The target is cysteine dioxygenase type I from Desulfococcus.

Target sequence: MAYSERSLHDRLMVYCRRWSEEIDGLTEEVTRIAYFQTALPRLLLDRPLVRTLLEEIRAGRPYPDTRKAGFFENEILLYLDARGRYSLRVYFHGGGEYTVIHDHNGWGVSGVPSGSLGVVRYRLVESDIQARDDGRGGRPEYARIEMIDHRIHSAGEVTVTRPLASGIHQTGNPGSDPNMMITVYGRPVRRLYIQEYDPATRQIYRRYPPRILKRRLAAEVLNALR

Starting minibinder sequence: MEEFVKRAIREILKRKFGVEPDRDFYLFPSRELGDVYVIEDEETGLTALAFKREDGSYLVLVYEVDWDSDDLKLVIVIYPDGRVEVYEV

Predicted starting complex, target first:
């Protein structure tokens, strides 16, 4: 391995410190999104950094993502802004692989350094969640969603995801070779889950971080030991 | 979810965290966790997930959700006869 771990960390921190400093004066969501629409492509086009990042992932080197659970197993947390204004994450997709249909807890700006990024967007047409939100404890029976479009983004281009119902989508890889999506996420709402949408059954599900099940099972075993 | 269970959980949240969520409990399906009874306070990020067990008892996990964390703070067991056990984490 020709690269040192300090070199990758130092180079990544140059980007992240600069981003943190430059968004200090940008308090509105729309201006932060616009900033990252110009800033993220510079990282996507930084071939030496991207290569070194991929080499470290291939080597199985740890990243500081063990404290904040992601919602998907293909996610790696690279950086978390100390004041919580954004995080930097990567996601891997195999050839032809797309995520389930889901929403987000915050805005996102995403792109790929190579290959292409596919994004399928959906609009919420009808749902019983809002009608029952403050009535009584009940289960949602359906949400009807409609596909808006399927866009394909070239390497170096970025796409924007809105939070919650305005950001129902799938992301993935329309190509045959694996890709790596790099995303800047804004500050999330304080939701422990994201929503998954099943268009075949119209059922809504809540996806929790995988560690939540492990914590539940540990609590069950502790209760039984007593 | 029975009313005495809801009252017990709400009382504990108020006593331990000073939080009184203004919404009712609701049941939500999760592929990973099954059906979950939920009460949340969006301002503080306090979230209680309650799981009804086959013997009628409830296991309740209380999280503090923040932008960078999801710390488990309490485990509560509520029995059908009204007994309540609280374990701090």
């Amino acid at each position: 391995m020709a690269y040192s771990e300090r070199s990758l960390h130092d180079r990544l921190m140059v980007y992240c410190r600069r981003w943190s400093e430059e968004i200090d004066g940008l308090t509105e969501e729309v201006t932060r999104i616009a900033y990252f629409q110009t800033a993220l492509p510079r990282l996507l086009l930084d071939r030496p950094l991207v290569r070194t990042l991929l080499e470290e992932i291939r080597a199985g080197r740890p990243y500081p993502d063990t404290r904040k659970a992601g919602f998907f197993e293909n996610e790696i947390l690279l950086y978390l802004d100390a004041r919580g204004r954004y995080s930097l994450r990567v996601y891997f997709h195999g050839g032809g692989e797309y995520t389930v249909i889901h929403d987000h807890n915050g805005w996102g700006v995403s792109g790929v350094p190579s290959g292409s990024l596919g994004v399928v967007r959906y609009r919420l047409v009808e749902s019983d969640i809002q009608a029952r939100d403050d009535g009584r404890g009940g289960r949602p029976e359906y949400a009807r969603i409609e596909m808006i479009d399927h866009r394909i983004h070239s390497a170096g281009e970025v796409t924007v995801t809105r939070p919650l119902a305005s950001g129902i989508h799938q992301t993935g890889n329309p190509g045959s070779d694996p890709n790596m999506m790099i995303t800047v996420y804004g500050r999330p709402v304080r939701r422990l889950y994201i929503q998954e949408y099943d268009p075949a059954t119209r059922q809504i599900y809540r996806r929790y971080p995988p560690r939540i099940l492990k914590r539940r099972l540990a609590a069950e075993v502790l209760n039984a030991l007593r | 979810m029975e009313e005495f269970v809801k009252r017990a959980i709400r009382e504990i949240l108020k006593r331990k965290f000073g939080v009184e969520p203004d919404r009712d409990f609701y049941l939500f399906p999760s592929r990973e966790l099954g059906d979950v009874y939920v009460i949340e306070d969006e301002e503080t990020g306090l979230t209680a997930l309650a799981f009804k067990r086959e013997d009628g008892s409830y296991l309740v996990l209380v999280y503090e959700v923040d932008w960078d964390s999801d710390d488990l703070k309490l485990v509560i067991v509520i029995y059908p006869d009204g007994r309540v056990e609280v374990y701090e984490v």

All structures and outcomes here are computed rather than measured, with effects on binding judged by scoring the interfaces of predicted complexes.

## Trial 1: Leu27, Arg31 and Ser69

The binder receives methionine in place of Leu27, glutamate in place of Arg31 and glycine in place of Ser69. Leu27 and Ser69 only graze the target, whereas Arg31, in a loop, forms salt bridges with the target's Glu196 and Asp198. The variant is far inferior by the score to its parent, the best design so far, and has no reliable pose. Charge reversal beside two carboxylates is the likeliest cause, though no swap is isolated.

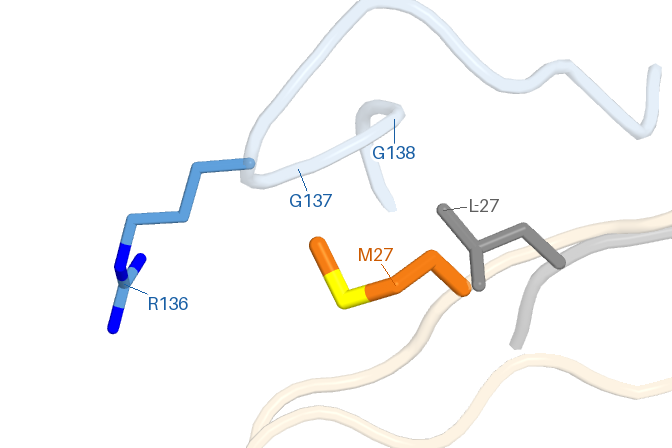
Methionine (orange) in place of Leu27 (gray), near target residues Arg136, Gly137 and Gly138 (blue). Dashes in these pictures mark polar contacts in a single prediction; some don't hold up in repeat predictions, and the text doesn't count them.

## Trial 2: Ser30

Proline goes in place of the binder's Ser30, a loop residue that hydrogen-bonds to the backbone of target Arg206 and rests against Tyr208. By the score the result is far inferior, and the complex cannot be modelled with confidence. Proline lacks the hydroxyl and constrains the backbone, either of which could unsettle this loop.

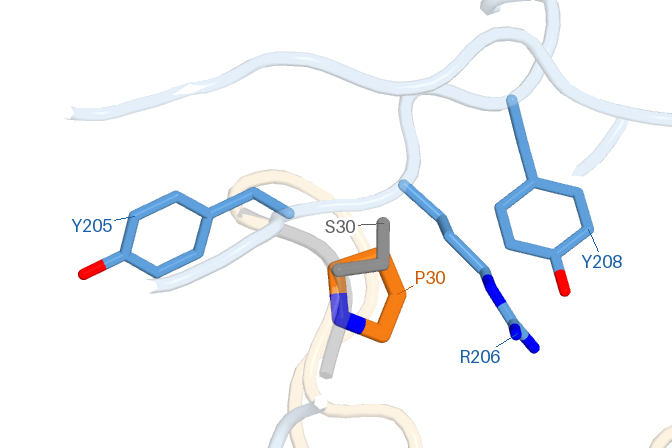
Proline in place of Ser30, with the target's Tyr205, Arg206 and Tyr208.

## Trial 3: Phe28

The binder's first strand takes tryptophan in place of Phe28, which lies against the target's Pro140, Ile204 and Arg206. The score is essentially unchanged, so the parent stays. Tryptophan meets the same residues, suggesting that a larger ring fits but adds little.

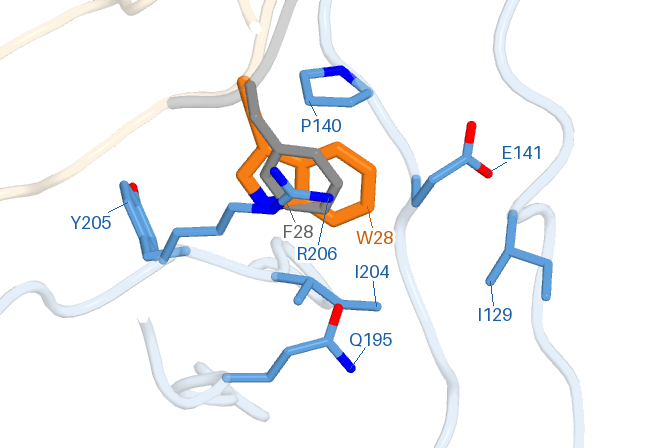
Tryptophan in place of Phe28, with the target's Pro140, Ile204 and Arg206.

## Trial 4: Tyr26

On the same strand, phenylalanine in place of Tyr26 removes the hydroxyl from a residue that touches and hydrogen-bonds to target Arg206. Variant and parent are level by the score, and the parent is kept. The ring now lies against the target's Gln130 and Arg139, so the hydrogen bond appears dispensable.

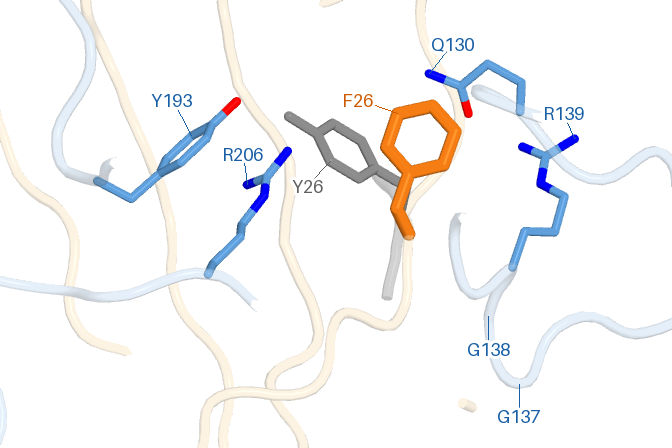
Phenylalanine in place of Tyr26, with the target's Gln130, Arg139 and Arg206.

## Trial 5: Glu64 and Trp67

This trial pairs leucine in place of Glu64 with phenylalanine in place of Trp67. Glu64, on the fourth strand, has no lasting target contact, while the loop residue Trp67 covers the target's Leu80, Arg83, Gly84, Arg187 and Pro188. Superior by the score, the pair becomes the parent. Leu64 still makes no steady contact, and Phe67 reaches only the target's Arg187 and Arg190. The contacts do not explain the gain, although leucine may suit a strand better than glutamate.

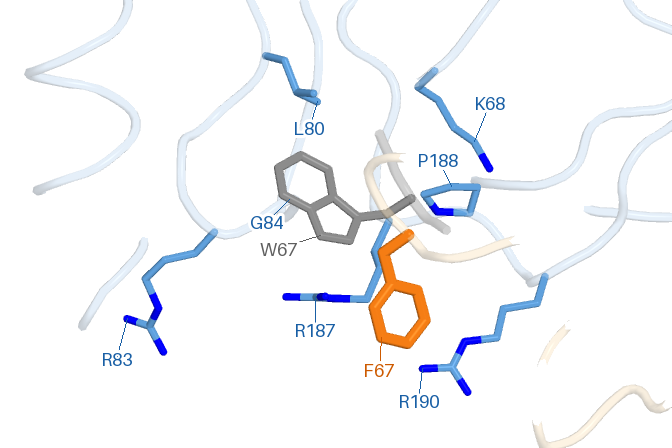
Phenylalanine in place of Trp67, with the target's Leu80, Arg187, Pro188 and Arg190.

## Trial 6: Leu33, Phe51 and Asp68

The swaps are valine in place of Leu33, aspartate in place of Phe51 and tyrosine in place of Asp68. Leu33 touches the target's Tyr208 and Leu213, Phe51 leans on its Arg216, and Asp68 makes only glancing contact. The score hardly moves, and none is retained. Val33 keeps the leucine's contacts, Asp51 forms a salt bridge with target Arg216, and Tyr68 settles against target Leu80, Gly84 and Pro188. Losses elsewhere, including binder Leu49 against target Leu192, may offset these additions.

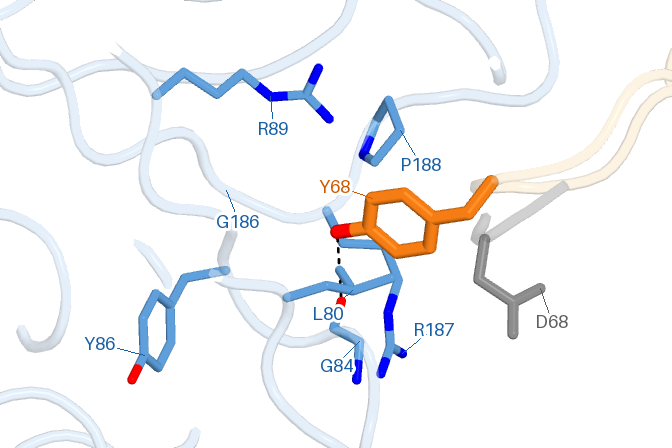
Tyrosine in place of Asp68, with the target's Leu80, Gly84 and Pro188.

## Trial 7: Asp70

Glutamate in place of Asp70 lengthens a fifth-strand residue that, in this parent, touches target Leu192, forms a salt bridge with Lys68 and shares a backbone hydrogen bond with Arg67. The swap proves inferior by the score. Glu70 pairs with target Arg211 instead, and binder Asp71 loses its salt bridge to target Arg67. The extra reach may trade away useful contacts in this setting.

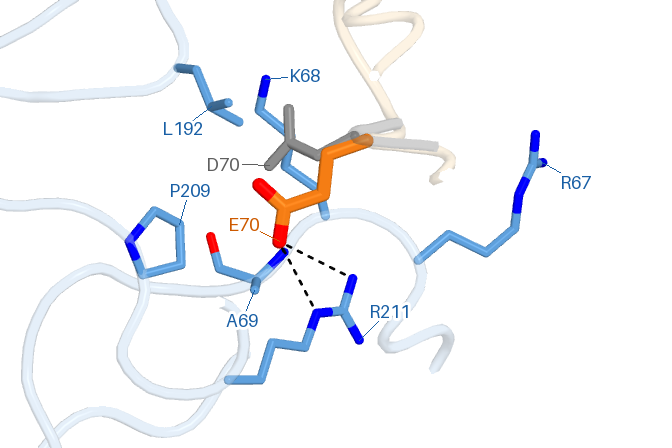
Glutamate in place of Asp70, with the target's Arg67, Lys68, Leu192 and Arg211.

## Trial 8: Lys6, Tyr26 and Pro29

The binder carries alanine in place of Lys6, tryptophan in place of Tyr26 and glutamine in place of Pro29. The helical Lys6 brushes target Asp134, Tyr26 contacts target Arg139 and Arg206, and Pro29 rests on target Tyr205 while pairing backbones with Arg206. The combination is inferior by the score. Gln29 preserves that pairing, but Trp26 scarcely reaches the target, and binder Phe28 loses the target's Pro140, Ile204 and Tyr205. Poorer seating of the first strand is a plausible cause.

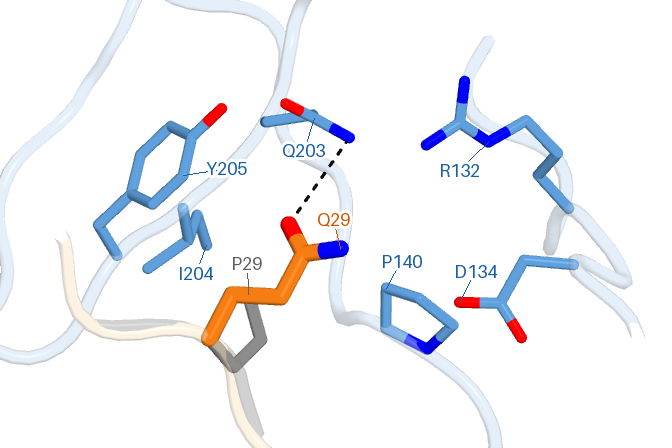
Glutamine in place of Pro29, with the target's Pro140, Ile204 and Tyr205.

## Trial 9: Phe28

Histidine is tried in place of Phe28, which now contacts the target's Pro140, Glu141 and Ile204 through Arg206. By the score, the variant is inferior. His28 keeps all of these except Pro140. Since tryptophan is tolerated, the site probably prefers a large hydrophobic ring to a smaller, polar one.

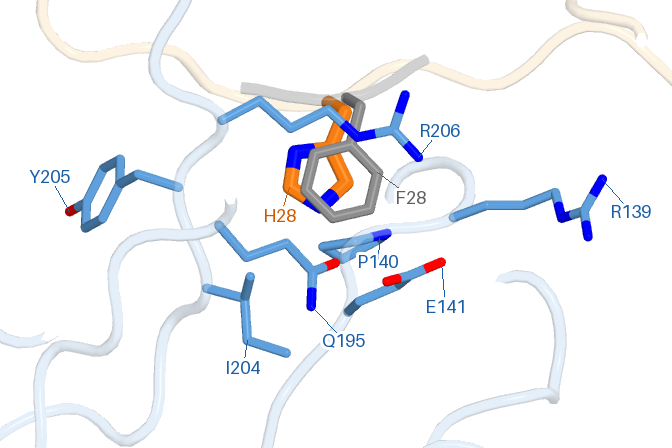
Histidine in place of Phe28, with the target's Pro140, Glu141, Ile204 and Arg206.

## Trial 10: Val38, Tyr63 and Phe67

Serine in place of Val38 accompanies phenylalanine in place of Tyr63 and tryptophan in place of Phe67. On the target, Val38 skims Arg206 and Tyr208, Tyr63 lies against Leu192 and Ile212, and Phe67 meets Arg187 and Arg190. This design is superior by the score, and all three swaps carry forward. Ser38 hydrogen-bonds to target Arg206, Phe63 adds contact with target Arg215, and Trp67 regains its broad patch around target Leu80 and Pro188. Any of these could contribute.

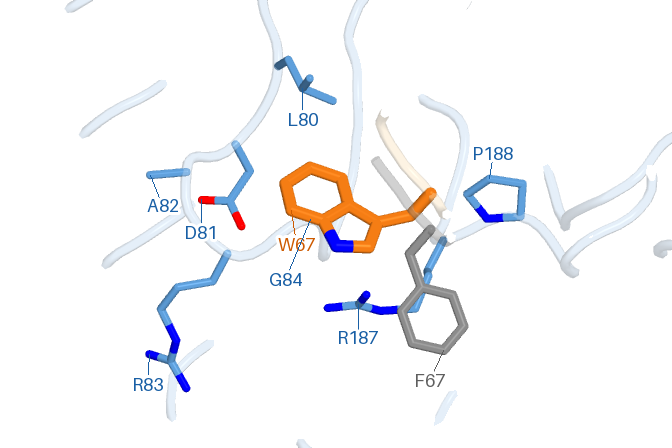
Tryptophan in place of Phe67, with the target's Leu80, Gly84, Arg187 and Pro188.

## Trial 11: Phe51 and Asp70

Tyrosine goes in place of Phe51, which rests on target Arg216, and glutamate in place of Asp70, now touching target Lys68 and Leu192 and salt-bridged to Arg215. The outcome is inferior by the score. Both new residues keep these contacts, but salt bridges vanish between binder Arg53 and target Glu220, and between binder Asp71 and target Arg67. The cost may therefore be indirect.

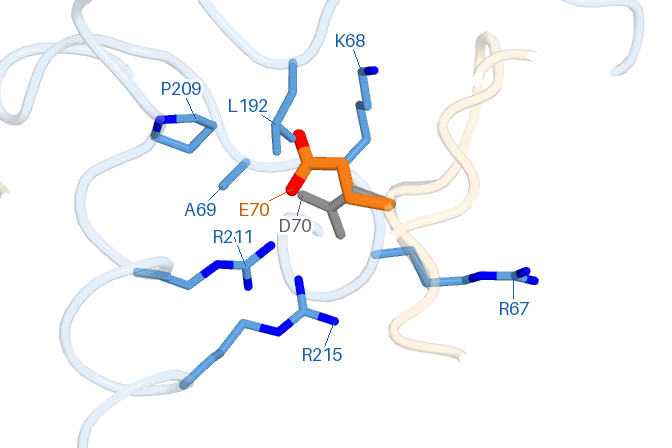
Glutamate in place of Asp70, with the target's Arg67, Lys68, Leu192 and Arg215.

## Trial 12: Ser69 and Asp70

Glutamate in place of Asp70, the partner of target Arg215, now comes with glutamine in place of Ser69, which touches target Arg67. The two designs are comparable by the score, and the parent stands. Gln69 makes little contact, while Glu70 bridges the target's Arg211 and Arg215. Glutamate thus seems tolerable in some surroundings, though it never accompanies an improvement.

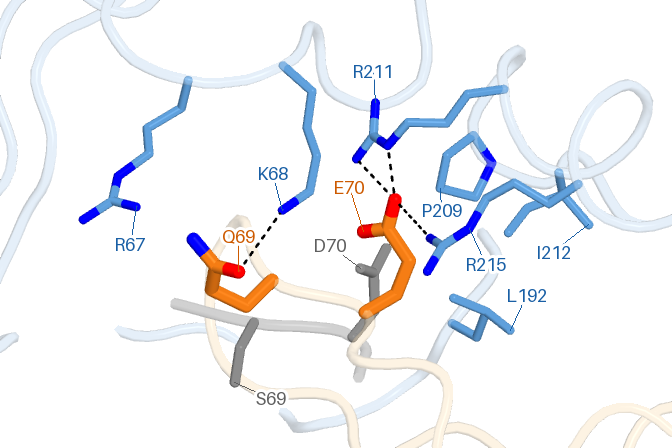
Glutamine in place of Ser69 and glutamate in place of Asp70, with the target's Arg67, Arg211 and Arg215.

## Trial 13: Glu43

Methionine in place of Glu43 alters a loop residue whose backbone hydrogen-bonds to target Arg190. The score shows no real change, and the swap is set aside. Met43 makes the same bond, which suggests that the side-chain charge matters little.

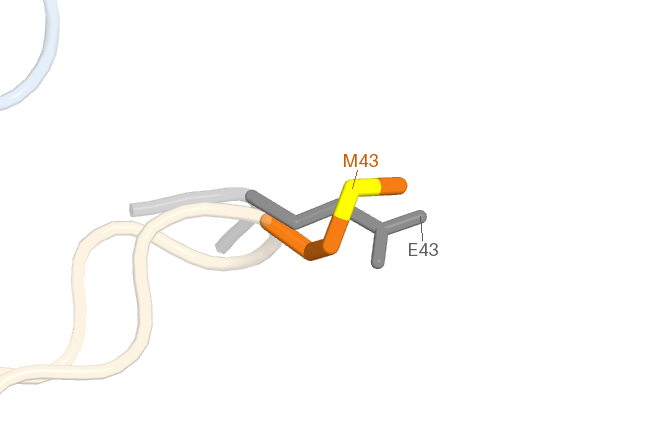
Methionine in place of Glu43, with no target residue near enough to be drawn.

## Trial 14: Lys6 and Glu43

Proline in place of Glu43, the backbone partner of target Arg190, joins glutamate in place of Lys6, which lightly touches the target's Asp133 and Asp134. The variant is far inferior by the score, with no dependable binding pose. Proline may distort a loop that accepts methionine, or Glu6 may repel the aspartates; the trial cannot separate these effects.

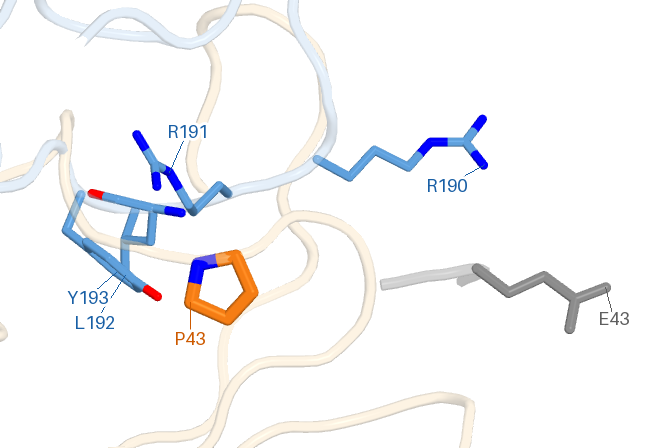
Proline in place of Glu43, overlaid on the parent's pose beside the target's Arg190 and Leu192.

## Trial 15: Thr47

Serine in place of Thr47 removes a methyl group from a third-strand residue lying against target Leu192. The smaller residue is superior by the score and enters the parent. Ser47 only grazes the leucine, while binder Leu59 regains contact with target Ala219. Relief of crowding is conceivable, but the contacts offer no clear explanation.

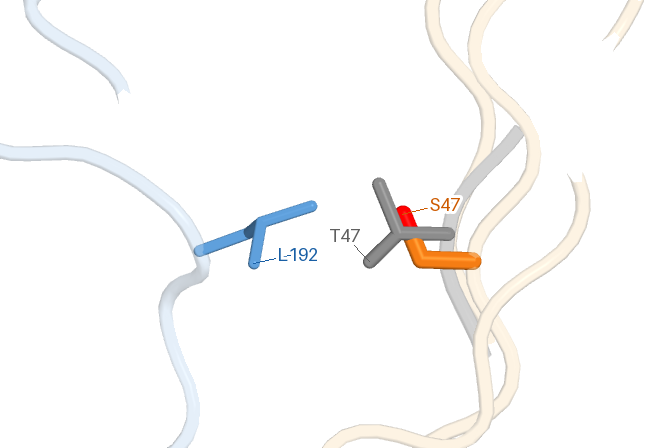
Serine in place of Thr47, beside the target's Leu192.

## Trial 16: Leu33, Phe51 and Phe63

The binder takes methionine in place of Leu33, isoleucine in place of Phe51 and arginine in place of Phe63. On the target, Leu33 contacts Tyr208 and Leu213, Phe51 contacts Arg216, and Phe63 spans Leu192, Ile212 and Arg215. By the score, the set is far inferior. Met33 shifts along the target's helix and Ile51 holds its contact, but Arg63 retains only target Ile212. A positive charge on a hydrophobic patch bordered by arginine is the leading suspect, though not isolated.

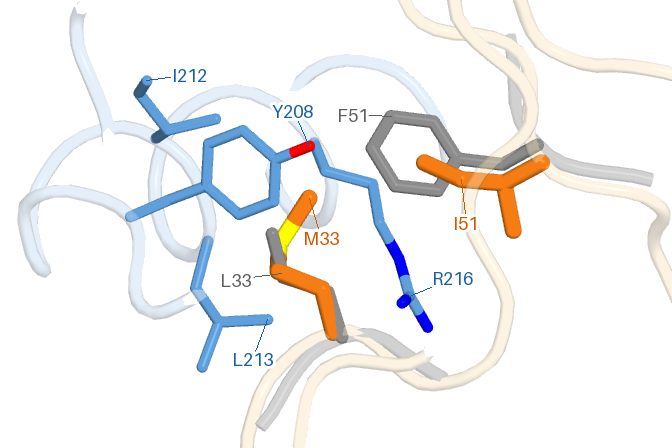
Methionine in place of Leu33 and isoleucine in place of Phe51, with the target's Tyr208, Ile212, Leu213 and Arg216.

## Trial 17: Arg23, Gly45 and Phe63

The swaps are tyrosine in place of Arg23, aspartate in place of Gly45 and glutamate in place of Phe63. Arg23 has no stable target contact, Gly45 brushes target Arg190, and Phe63 covers the patch at target Leu192 and Ile212. The design is inferior by the score. Tyr23 remains unengaged, Asp45 and Glu63 form salt bridges with target Arg190 and Arg215 respectively, and binder Glu43 loses its backbone bond. The new charge pairs may not repay the loss of an aromatic ring.

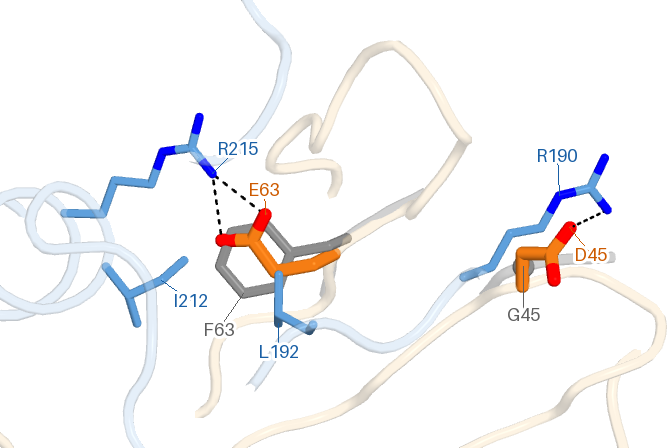
Aspartate in place of Gly45 and glutamate in place of Phe63, with the target's Arg190, Leu192, Ile212 and Arg215.

## What the target favors

The best design comes from trial 15 and is far superior by the score to the start, with a confidently predicted interface. It carries Ser38, Ser47, Phe63 and Leu64, with Trp67 restored.

Final sequence: MEEFVKRAIREILKRKFGVEPDRDFYLFPSRELGDVYSIEDEETGLSALAFKREDGSYLVLVFLVDWDSDDLKLVIVIYPDGRVEVYEV

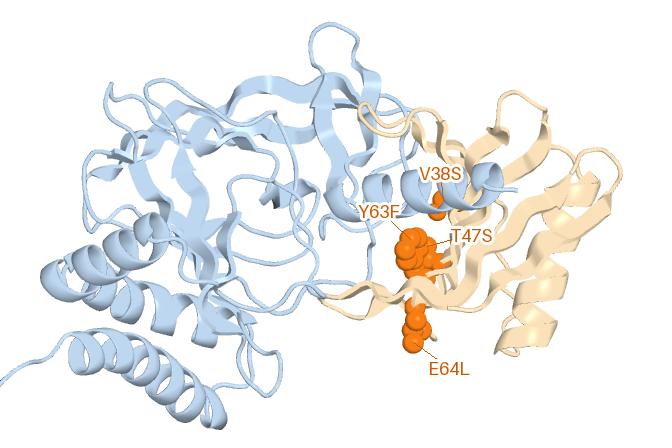
The final complex, with the target pale blue, the binder pale orange and side chains differing from the start as orange spheres.

The predictions favor a binder that follows the target's strand at Tyr205 to Arg207, with a large hydrophobic ring at position 28, backbone pairing at 29, serine at 30, and arginine at 31 facing target Glu196 and Asp198. Binder Leu33, Leu49, Phe51, Leu59, Leu61 and Phe63 supply a nonpolar surface for target Leu192, Tyr208 and the helix from Ile212 to Glu220. Beside the target's Leu192, serine is preferred to threonine at binder position 47. Binder Trp67 covers the patch around target Leu80, while binder Asp66 pairs with target Arg190, and binder Asp70 with target Arg211 and Arg215.

The predictions disfavor proline at binder position 30, histidine at 28 and, in most settings tried, glutamate at 70. With less certainty, because these swaps come in combinations, they also argue against glutamate at 6 or 31, proline at 43 and either charge at 63. On this arginine-rich surface, added salt bridges do not by themselves ensure better predicted binding.